Client: An aspartate sits in a loop of my target, between helices that offer both hydrophobic and charged side chains. The target is an XRE-family helix-turn-helix domain from a DNA-binding transcriptional regulator of Microbacterium sp. RURRCA19A, and the binder is a nanobody.

Target: MPSLVRQSDPMNVDEGEHALRRKRVASSIGIFIRETREEKGLSQDSVARISGLSTHAYGCLERGVSPSGRDANPTIDTLLRVSEALEIDLYAIWRIGIRGWQRYSPR

Starting binder: QVQLQESGGGLVQAGGSLRLSCAASGRTAGILLTGWFRQAPGKEREFVAAIKIIGGSTNYADSVKGRFTISRDNAKNTVYLQMNSLKPEDTAVYYCAADYSSNFNARYHYWGQGTQVTVSS

Backbone model:
Amino acid sequence: MPSLVRQSDPMNVDEGEHALRRKRVASSIGIFIRETREEKGLSQDSVARISGLSTHAYGCLERGVSPSGRDANPTIDTLLRVSEALEIDLYAIWRIGIRGWQRYSPR
Amino acid sequence: QVQLQESGGGLVQAGGSLRLSCAASGRTAGILLTGWFRQAPGKEREFVAAIKIIGGSTNYADSVKGRFTISRDNAKNTVYLQMNSLKPEDTAVYYCAADYSSNFNARYHYWGQGTQVTVSS
């Protein structure tokens, strides 16, 4: 049960839901990027190199985590570089990610 | 993975019309570009028309401008090719293709199985 402070404080309620939404976005983006790379027959090393990321950092992005183990929060620049390496638009990545942010997808 | 299914092909007399449909399923949320290609026997596959999912910009091969119209129904994840004033040289297998980029010159990554269009004289 969330504390009464969290539910009566809009910022505390928003922070819990915000964190859940961010985790869903990070996971959705990571999976999409990984599947797209695999479908194109590219290695993690090659996409990382083209994107200017270490292979470790790139691998974390695909898993939806930061190198420190927290939920991924890549910069706009990182996503642009990865999108260019995969030859897809950044907007395709976002269309996938926004579904996790919305918490539900009405038909 | 994205799956594309074409329909609407068939036999039609010169001067006639057909409408092709391309229904997308699977991971469609990432699709930003859908187009049509065709391949006649013994010839290389050629671009026909494409539409950007965002903004609706279109591009047509010179050989079909004024006769073919590409359109999209967002609610159905379906793209159409209306083909009017058909000529025998339009005879080909028509393929739907889609991509996660919006560049008309993209190497389209997803392809359907094709639908035959035959225009008799």

How do they meet?

Consultant: All structures and binding effects here are computed, and none has been checked by experiment. Numbering runs sequentially along each chain, with no antibody scheme. That aspartate is Asp89, which hydrogen-bonds to the binder's CDR3 at Tyr100 and Ser102. CDR1 reaches target Glu35, Glu39 and the stretch from Asp89 to Arg99, while CDR2 touches Tyr91. The starting binder is our template until a variant outranks it.

Client: Is R27V/S101F expected to increase affinity for the target?

Consultant: No; a large decrease is expected, with no reliable docked structure. In CDR1, Arg27 forms salt bridges with target Glu35 and Glu39, which valine cannot make. In CDR3, Ser101 only grazes the target's Glu87 to Asp89 loop, where phenylalanine may be too bulky. The two effects cannot be separated.

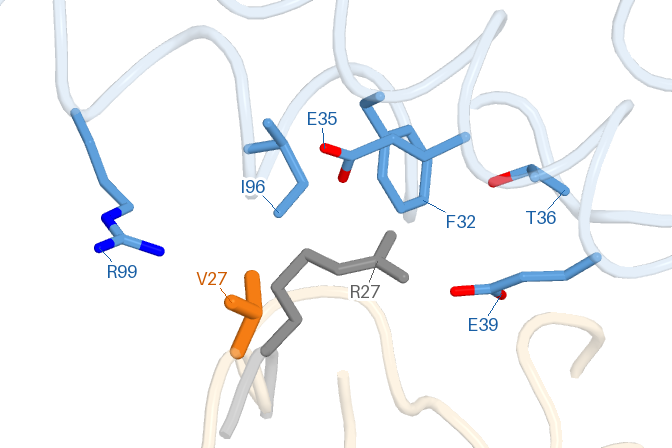
R27V laid onto the template's pose near target Glu35 and Glu39, with the old side chain gray, the new one orange and target residues blue. Throughout, dashed lines are the polar contacts of just the one model drawn; the discussion ignores those that don't recur across predictions.

Client: Does I54V/Y100V weaken binding?

Consultant: Yes, sharply, in the prediction, and the complex becomes uncertain. Ile54 in CDR2 rests on target Tyr91, and Tyr100 lies against target Phe32 and Ile88. Valine shortens both side chains, probably leaving those hydrophobic surfaces poorly covered.

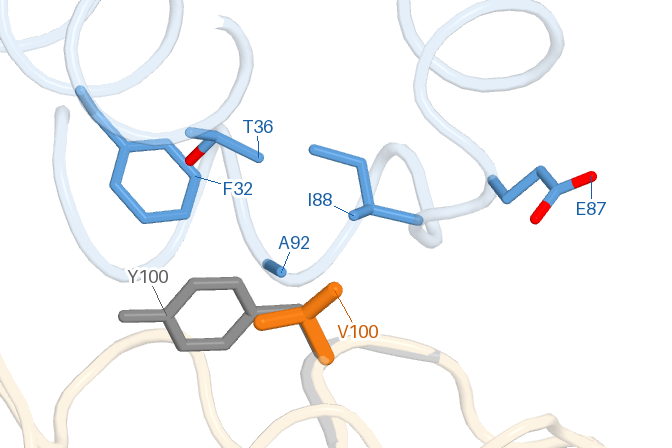
Y100V on the template's pose, with target Phe32, Thr36 and Ile88.

Client: Verdict on L32N/Y100F/Y110D?

Consultant: Predicted to be very detrimental, with no dependable binding mode. Leu32 in CDR1 nestles against target Asp89, Tyr91 and Ala92, a spot that may not suit polar asparagine. Tyr110 in CDR3 hydrogen-bonds to target Glu39, which aspartate could repel. Y100F removes only a hydroxyl, but cannot be judged in this company.

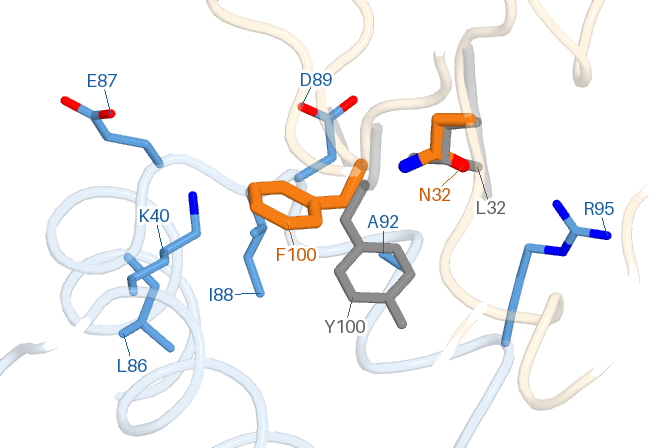
Y100F and L32N on the template's pose, with target Ile88, Asp89 and Ala92.

Client: Should L32I/Y100K raise affinity?

Consultant: No; a steep fall is expected, and the binder finds no convincing position. Lysine puts a charge where the Tyr100 ring meets target Phe32 and Ile88, a likely cost. Isoleucine keeps binder position 32 hydrophobic but branches closer to the backbone, which could also disturb the fit.

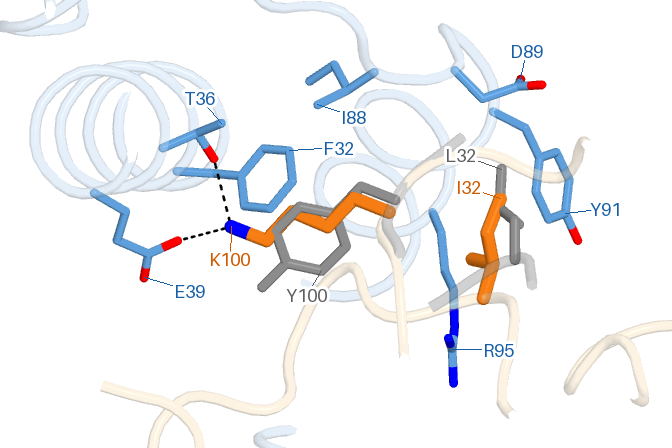
Y100K and L32I with target Phe32, Ile88, Asp89 and Tyr91.

Client: Does A29S/S102A weaken binding?

Consultant: Yes, the predicted loss is large, and no pose is trustworthy. Ala29 in CDR1 touches target Arg99 and bonds to Arg95 through its backbone, as serine still could. I suspect S102A more, since it deletes the hydroxyl that bonds to target Asp89.

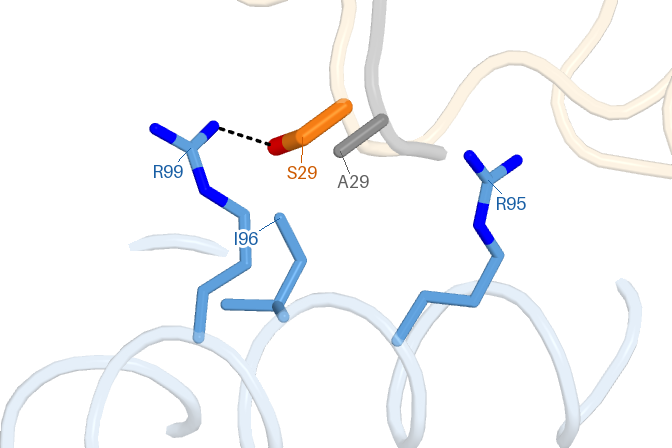
A29S with target Arg95, Ile96 and Arg99.

Client: Verdict on I31L/Y100L/Y110D?

Consultant: Strongly detrimental by prediction, with the docking unresolved. Ile31 in CDR1 bonds to target Arg95 through its backbone, so leucine's effect there is unclear. Leucine at 100 gives up the ring against target Phe32 and Ile88, and Asp110 again risks repelling target Glu39.

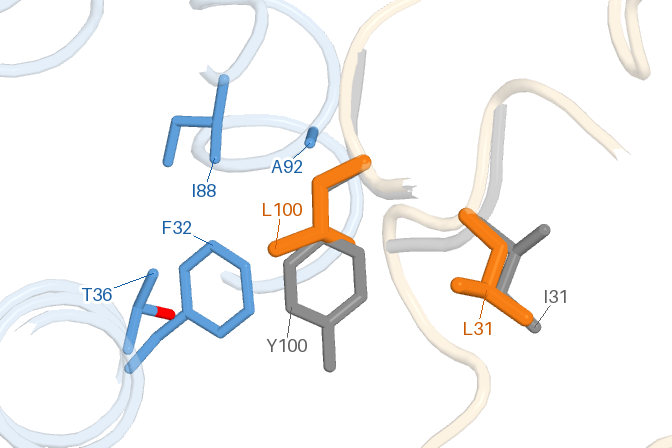
Y100L and I31L on the template's pose, with target Phe32, Ile88 and Ala92.

Client: Is I31R/L32K expected to improve affinity?

Consultant: No; a major decrease is expected, without a credible complex. Lysine might seem a partner for target Asp89, but it replaces a leucine that also covers Tyr91 and Ala92. Both new positive charges may also sit too near target Arg95.

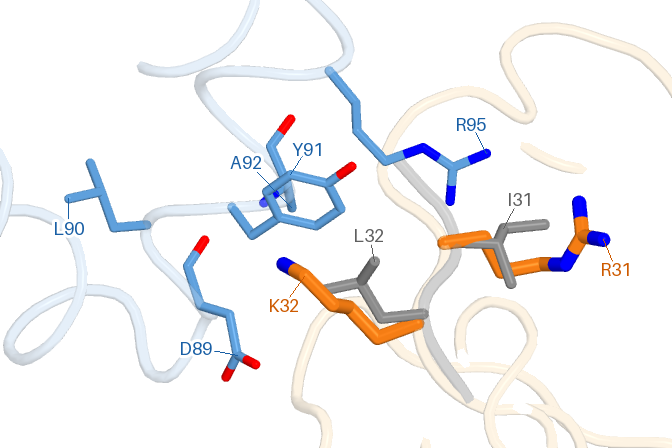
L32K and I31R on the template's pose, with target Asp89, Tyr91 and Arg95.

Client: Does A29G/S102N weaken binding?

Consultant: Yes, greatly, according to the prediction, which settles on no clear pose. Glycine removes the methyl group touching target Arg99 and may loosen CDR1. Asparagine can hydrogen-bond, but is longer than Ser102 and may meet target Asp89 at the wrong geometry.

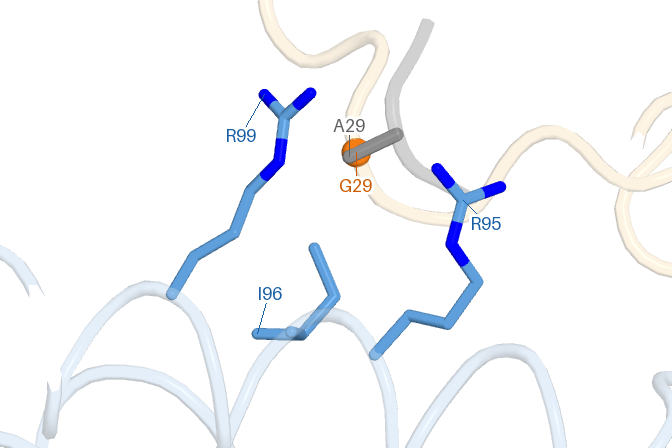
A29G with target Arg95, Ile96 and Arg99.

Client: Verdict on R27K/G30V/S102L?

Consultant: Highly detrimental, as modeled, and the binder's placement is unreliable. Lysine keeps the charge facing target Glu35 and Glu39. However, valine may crowd CDR1 where Gly30 skims target Ala92 and Ile96, and leucine has no hydroxyl for target Asp89.

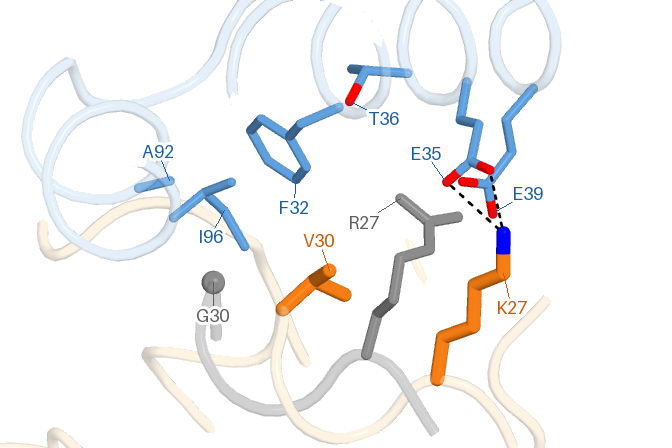
R27K and G30V with target Glu35, Glu39, Ala92 and Ile96.

Client: Should R27N/G30V increase affinity?

Consultant: No; a large drop is expected, again without a firm pose. Ser102 is intact this time, so the trouble lies in CDR1. Asparagine gives up Arg27's salt bridges, and branched Val30 may not fit against the target helix at Ala92.

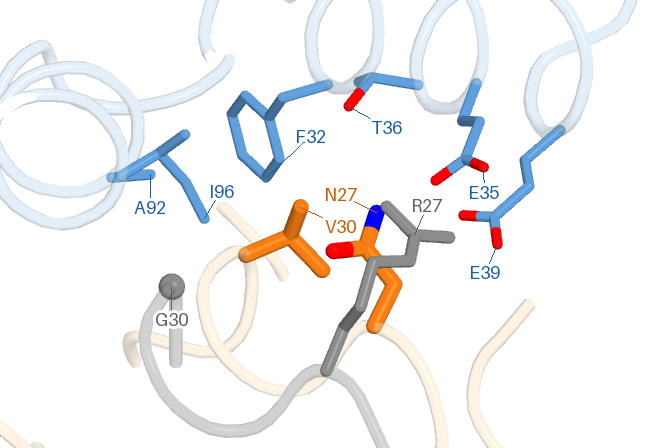
R27N and G30V with target Phe32, Glu35, Glu39 and Ala92.

Client: Does R27W/S102R/Y110L weaken binding?

Consultant: Yes, severely in the prediction, leaving no well-defined complex. Tryptophan brings bulk beside target Glu35, and leucine cannot keep Tyr110's hydrogen bond to target Glu39. Arginine at 102 complements target Asp89 in charge, but is probably too long for serine's place. No single culprit is isolated.

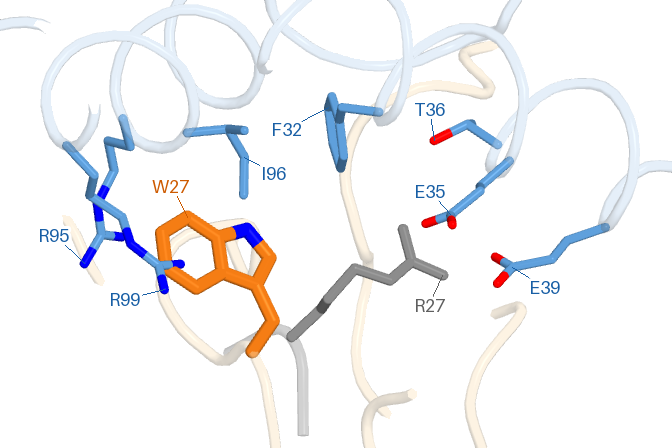
R27W on the template's pose, with target Glu35, Thr36 and Glu39.

Client: Verdict on R27S/A29L/H109F?

Consultant: Predicted to be beneficial, and this variant becomes the template. Ser27 has no stable contact with the target, so Arg27's salt bridges are dispensable here. Leu29 keeps the backbone bond to target Arg95 and now lies against Arg95 and Ile96 as well as Arg99. In CDR3, Phe109 extends histidine's contact with target Lys40 to Glu39. Charged side chains have nonpolar stems, and covering those plausibly helps, though the credit belongs to the set.

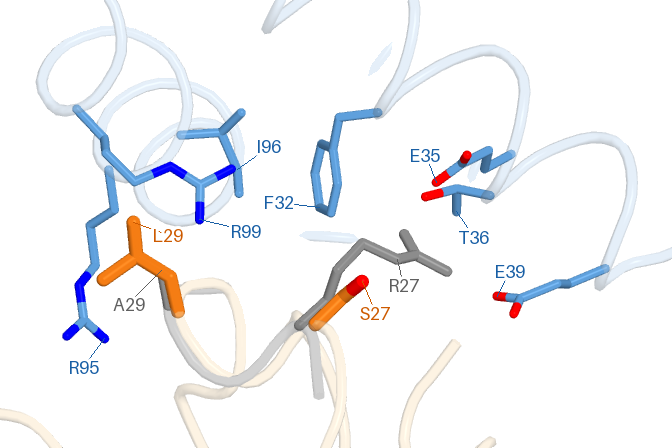
A29L and R27S with target Glu35, Glu39, Arg95, Ile96 and Arg99.

Client: Is I54N/F109A expected to increase affinity?

Consultant: No; a large decrease is expected, and the pose becomes doubtful. Alanine removes the ring lying on target Glu39 and Lys40, while asparagine makes position 54 polar near target Tyr91. Lost nonpolar contact at either place could be responsible.

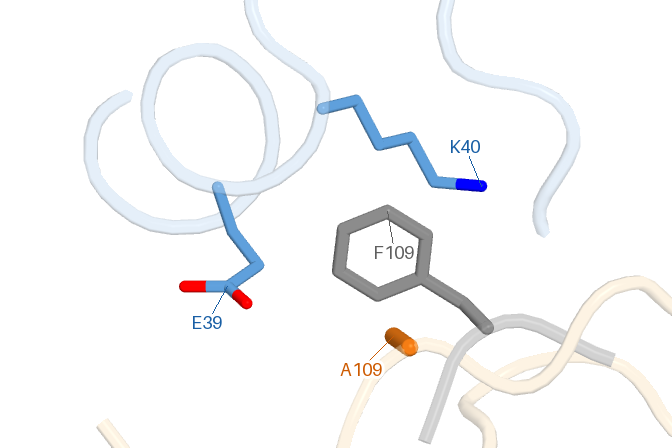
F109A with target Glu39 and Lys40.

Client: Does L29T/G30S weaken binding?

Consultant: No, it is predicted to strengthen it, and both substitutions enter the template. Thr29 retains leucine's contacts with target Arg95, Ile96 and Arg99 and adds a hydrogen bond to Arg99. Where glycine hardly reached the target, Ser30 touches Phe32 and Ala92 and bonds to the Ala92 backbone. Small hydroxyl-bearing side chains seem to suit this helix, adding bonds without crowding it.

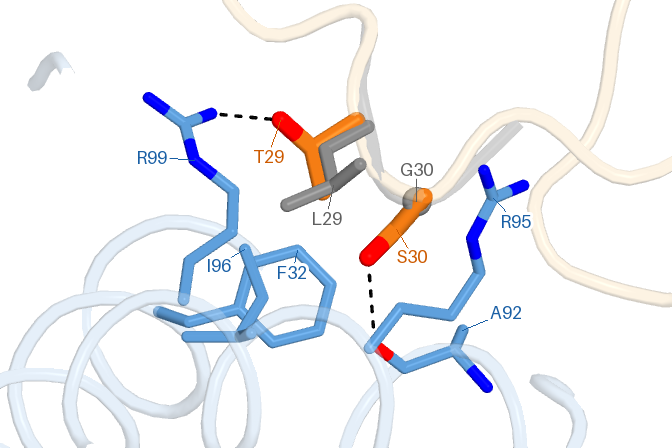
L29T and G30S with target Phe32, Ala92, Arg95, Ile96 and Arg99.

Client: Verdict on S102N/F109E?

Consultant: Very detrimental in the prediction, with no secure docking. Asparagine again replaces the serine bonded to target Asp89. Glutamate at 109 might pair with target Lys40, but it sacrifices the ring's contacts and brings a like charge toward Glu39.

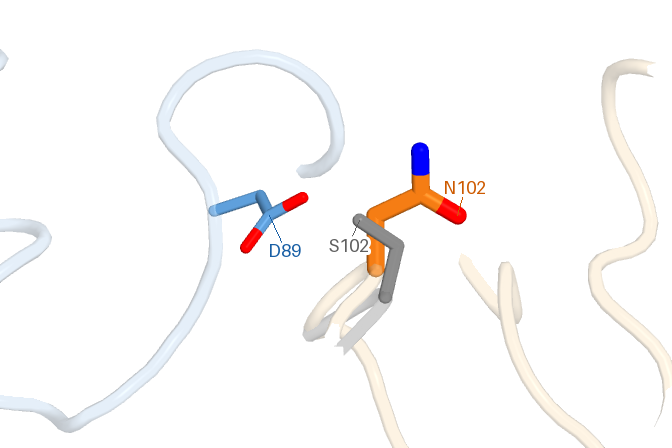
S102N on the template's pose, with target Asp89.

Client: Should S101N/Y110L increase affinity?

Consultant: Yes, an increase is expected, making this the new template. Ser101 only brushed the target loop, whereas Asn101 reaches the Glu87 backbone with a hydrogen bond. Leu110 stays against target Glu39 without tyrosine's hydrogen bond. Elsewhere, binder Tyr100 gains contact with target Thr36, and binder Gln1 leaves Glu39. The new loop bond may drive the gain, but the substitutions are not separated. Evidently Y110L can be tolerated, despite its earlier showing alongside R27W/S102R.

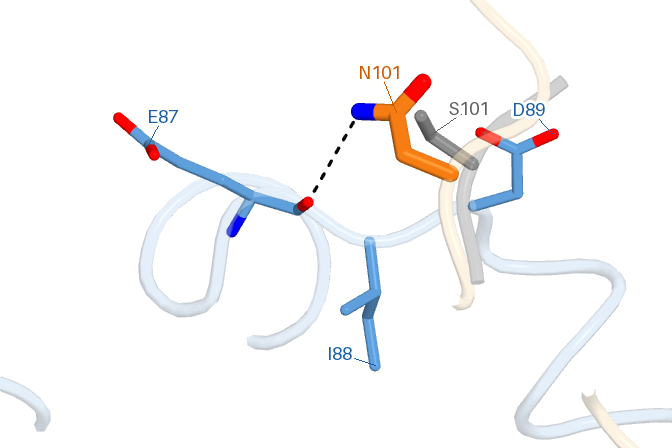
S101N with target Glu87, Ile88 and Asp89.

Client: Does I54L/D99E weaken binding?

Consultant: Yes, the predicted loss is large, and no reliable pose emerges. In this template Ile54 only grazes target Tyr91 and Arg95, and Asp99 in CDR3 scarcely reaches target Glu87 and Ile88. Such faint contacts do not explain the result; an effect on the binder's loop shapes is possible.

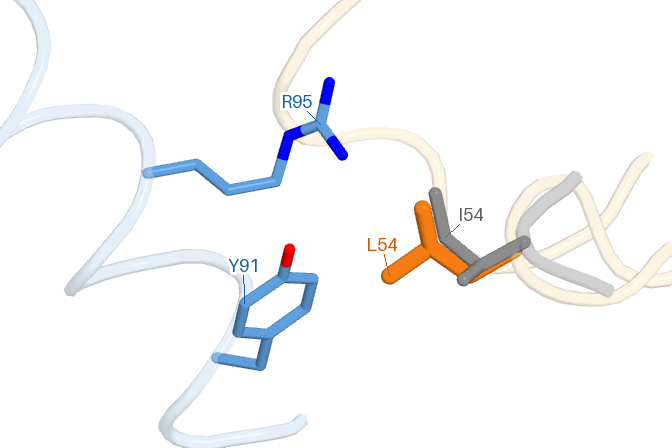
I54L on the template's pose, with target Tyr91 and Arg95.

Client: Verdict on L32F/N101D?

Consultant: Predicted to be strongly detrimental, with the complex ill-defined. Phenylalanine may overfill Leu32's place against target Asp89, Tyr91 and Ala92. Aspartate lacks the amide donor that Asn101 offers the target's Glu87 backbone, and adds negative charge beside an acidic loop.

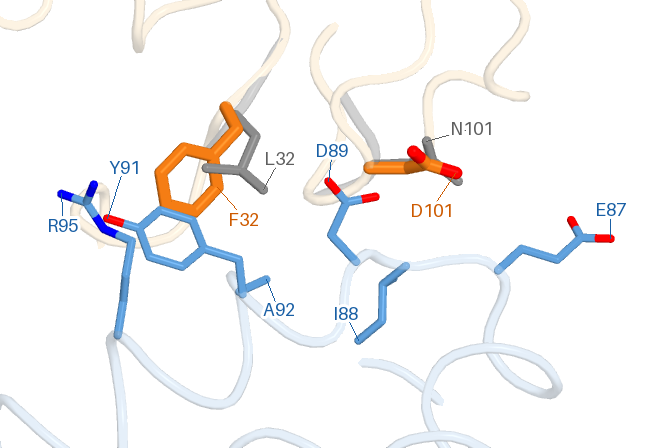
L32F and N101D on the template's pose, with target Glu87, Asp89, Tyr91 and Ala92.

Client: Is S30G/N101S/S102N expected to increase affinity?

Consultant: No; a decrease is expected, though the binder still docks. Reverting positions 30 and 101 removes their bonds to the backbones of target Ala92 and Glu87. Asn102 only skims target Asp89, losing serine's side-chain and backbone bonds. Binder Ile31 regains a backbone bond to target Arg95, apparently too little to compensate.

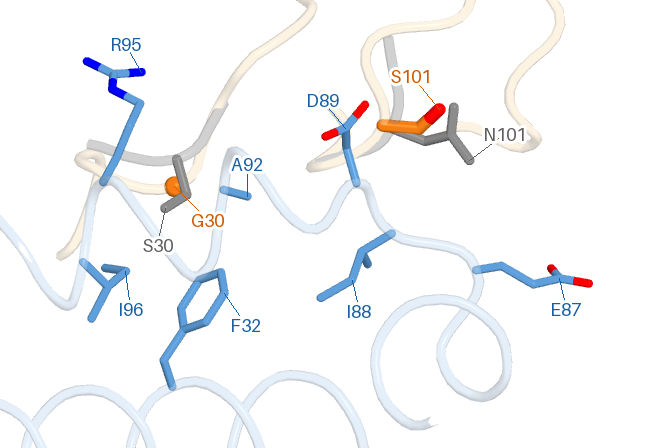
S30G and N101S with target Phe32, Glu87, Asp89 and Ala92.

Client: Which design comes out best?

Consultant: The template carrying R27S/A29T/G30S/S101N/H109F/Y110L. It is predicted to bind far better than the starting binder, and its modeled interface is confident.

Final binder: QVQLQESGGGLVQAGGSLRLSCAASGSTTSILLTGWFRQAPGKEREFVAAIKIIGGSTNYADSVKGRFTISRDNAKNTVYLQMNSLKPEDTAVYYCAADYNSNFNARYFLWGQGTQVTVSS

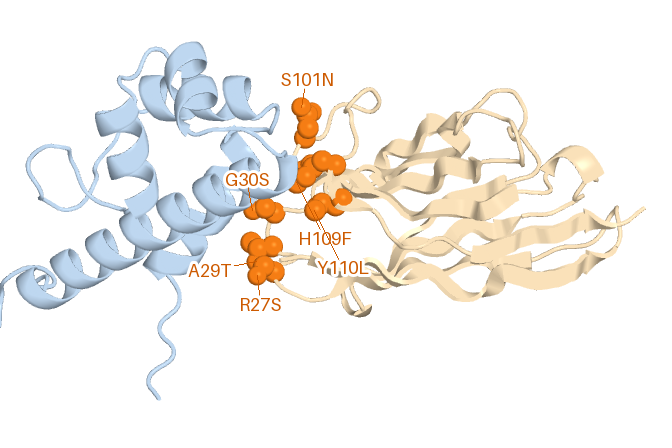
The whole final complex, with the target pale blue, the binder pale orange and side chains that differ from the start as orange spheres.

Client: So what does this target want from a binder?

Consultant: The predictions favor short polar side chains placed for hydrogen bonds, surrounded by well-fitted hydrophobic ones. At the target's acidic loop, that means Ser102 bonding to Asp89 and Asn101 to the Glu87 backbone, with binder Arg107 forming a salt bridge to Glu87. Binder Tyr100 pairs its backbone with Asp89 and lays its ring against target Phe32, Thr36 and Ile88.

Along the target helix from Tyr91 to Arg99, they favor Thr29 and Ser30 for their hydroxyls and Leu32 for its nonpolar fit. Over target Glu39 and Lys40, they favor hydrophobic Phe109 and Leu110, and position 27 needs no salt bridge.

They disfavor replacing binder Leu32, Ile54, Tyr100 or Ser102, putting valine at 30, and placing acidic residues at 101, 109 or 110, near the target's own carboxylates. Every variant changes several residues at once, so these preferences are inferred from combinations.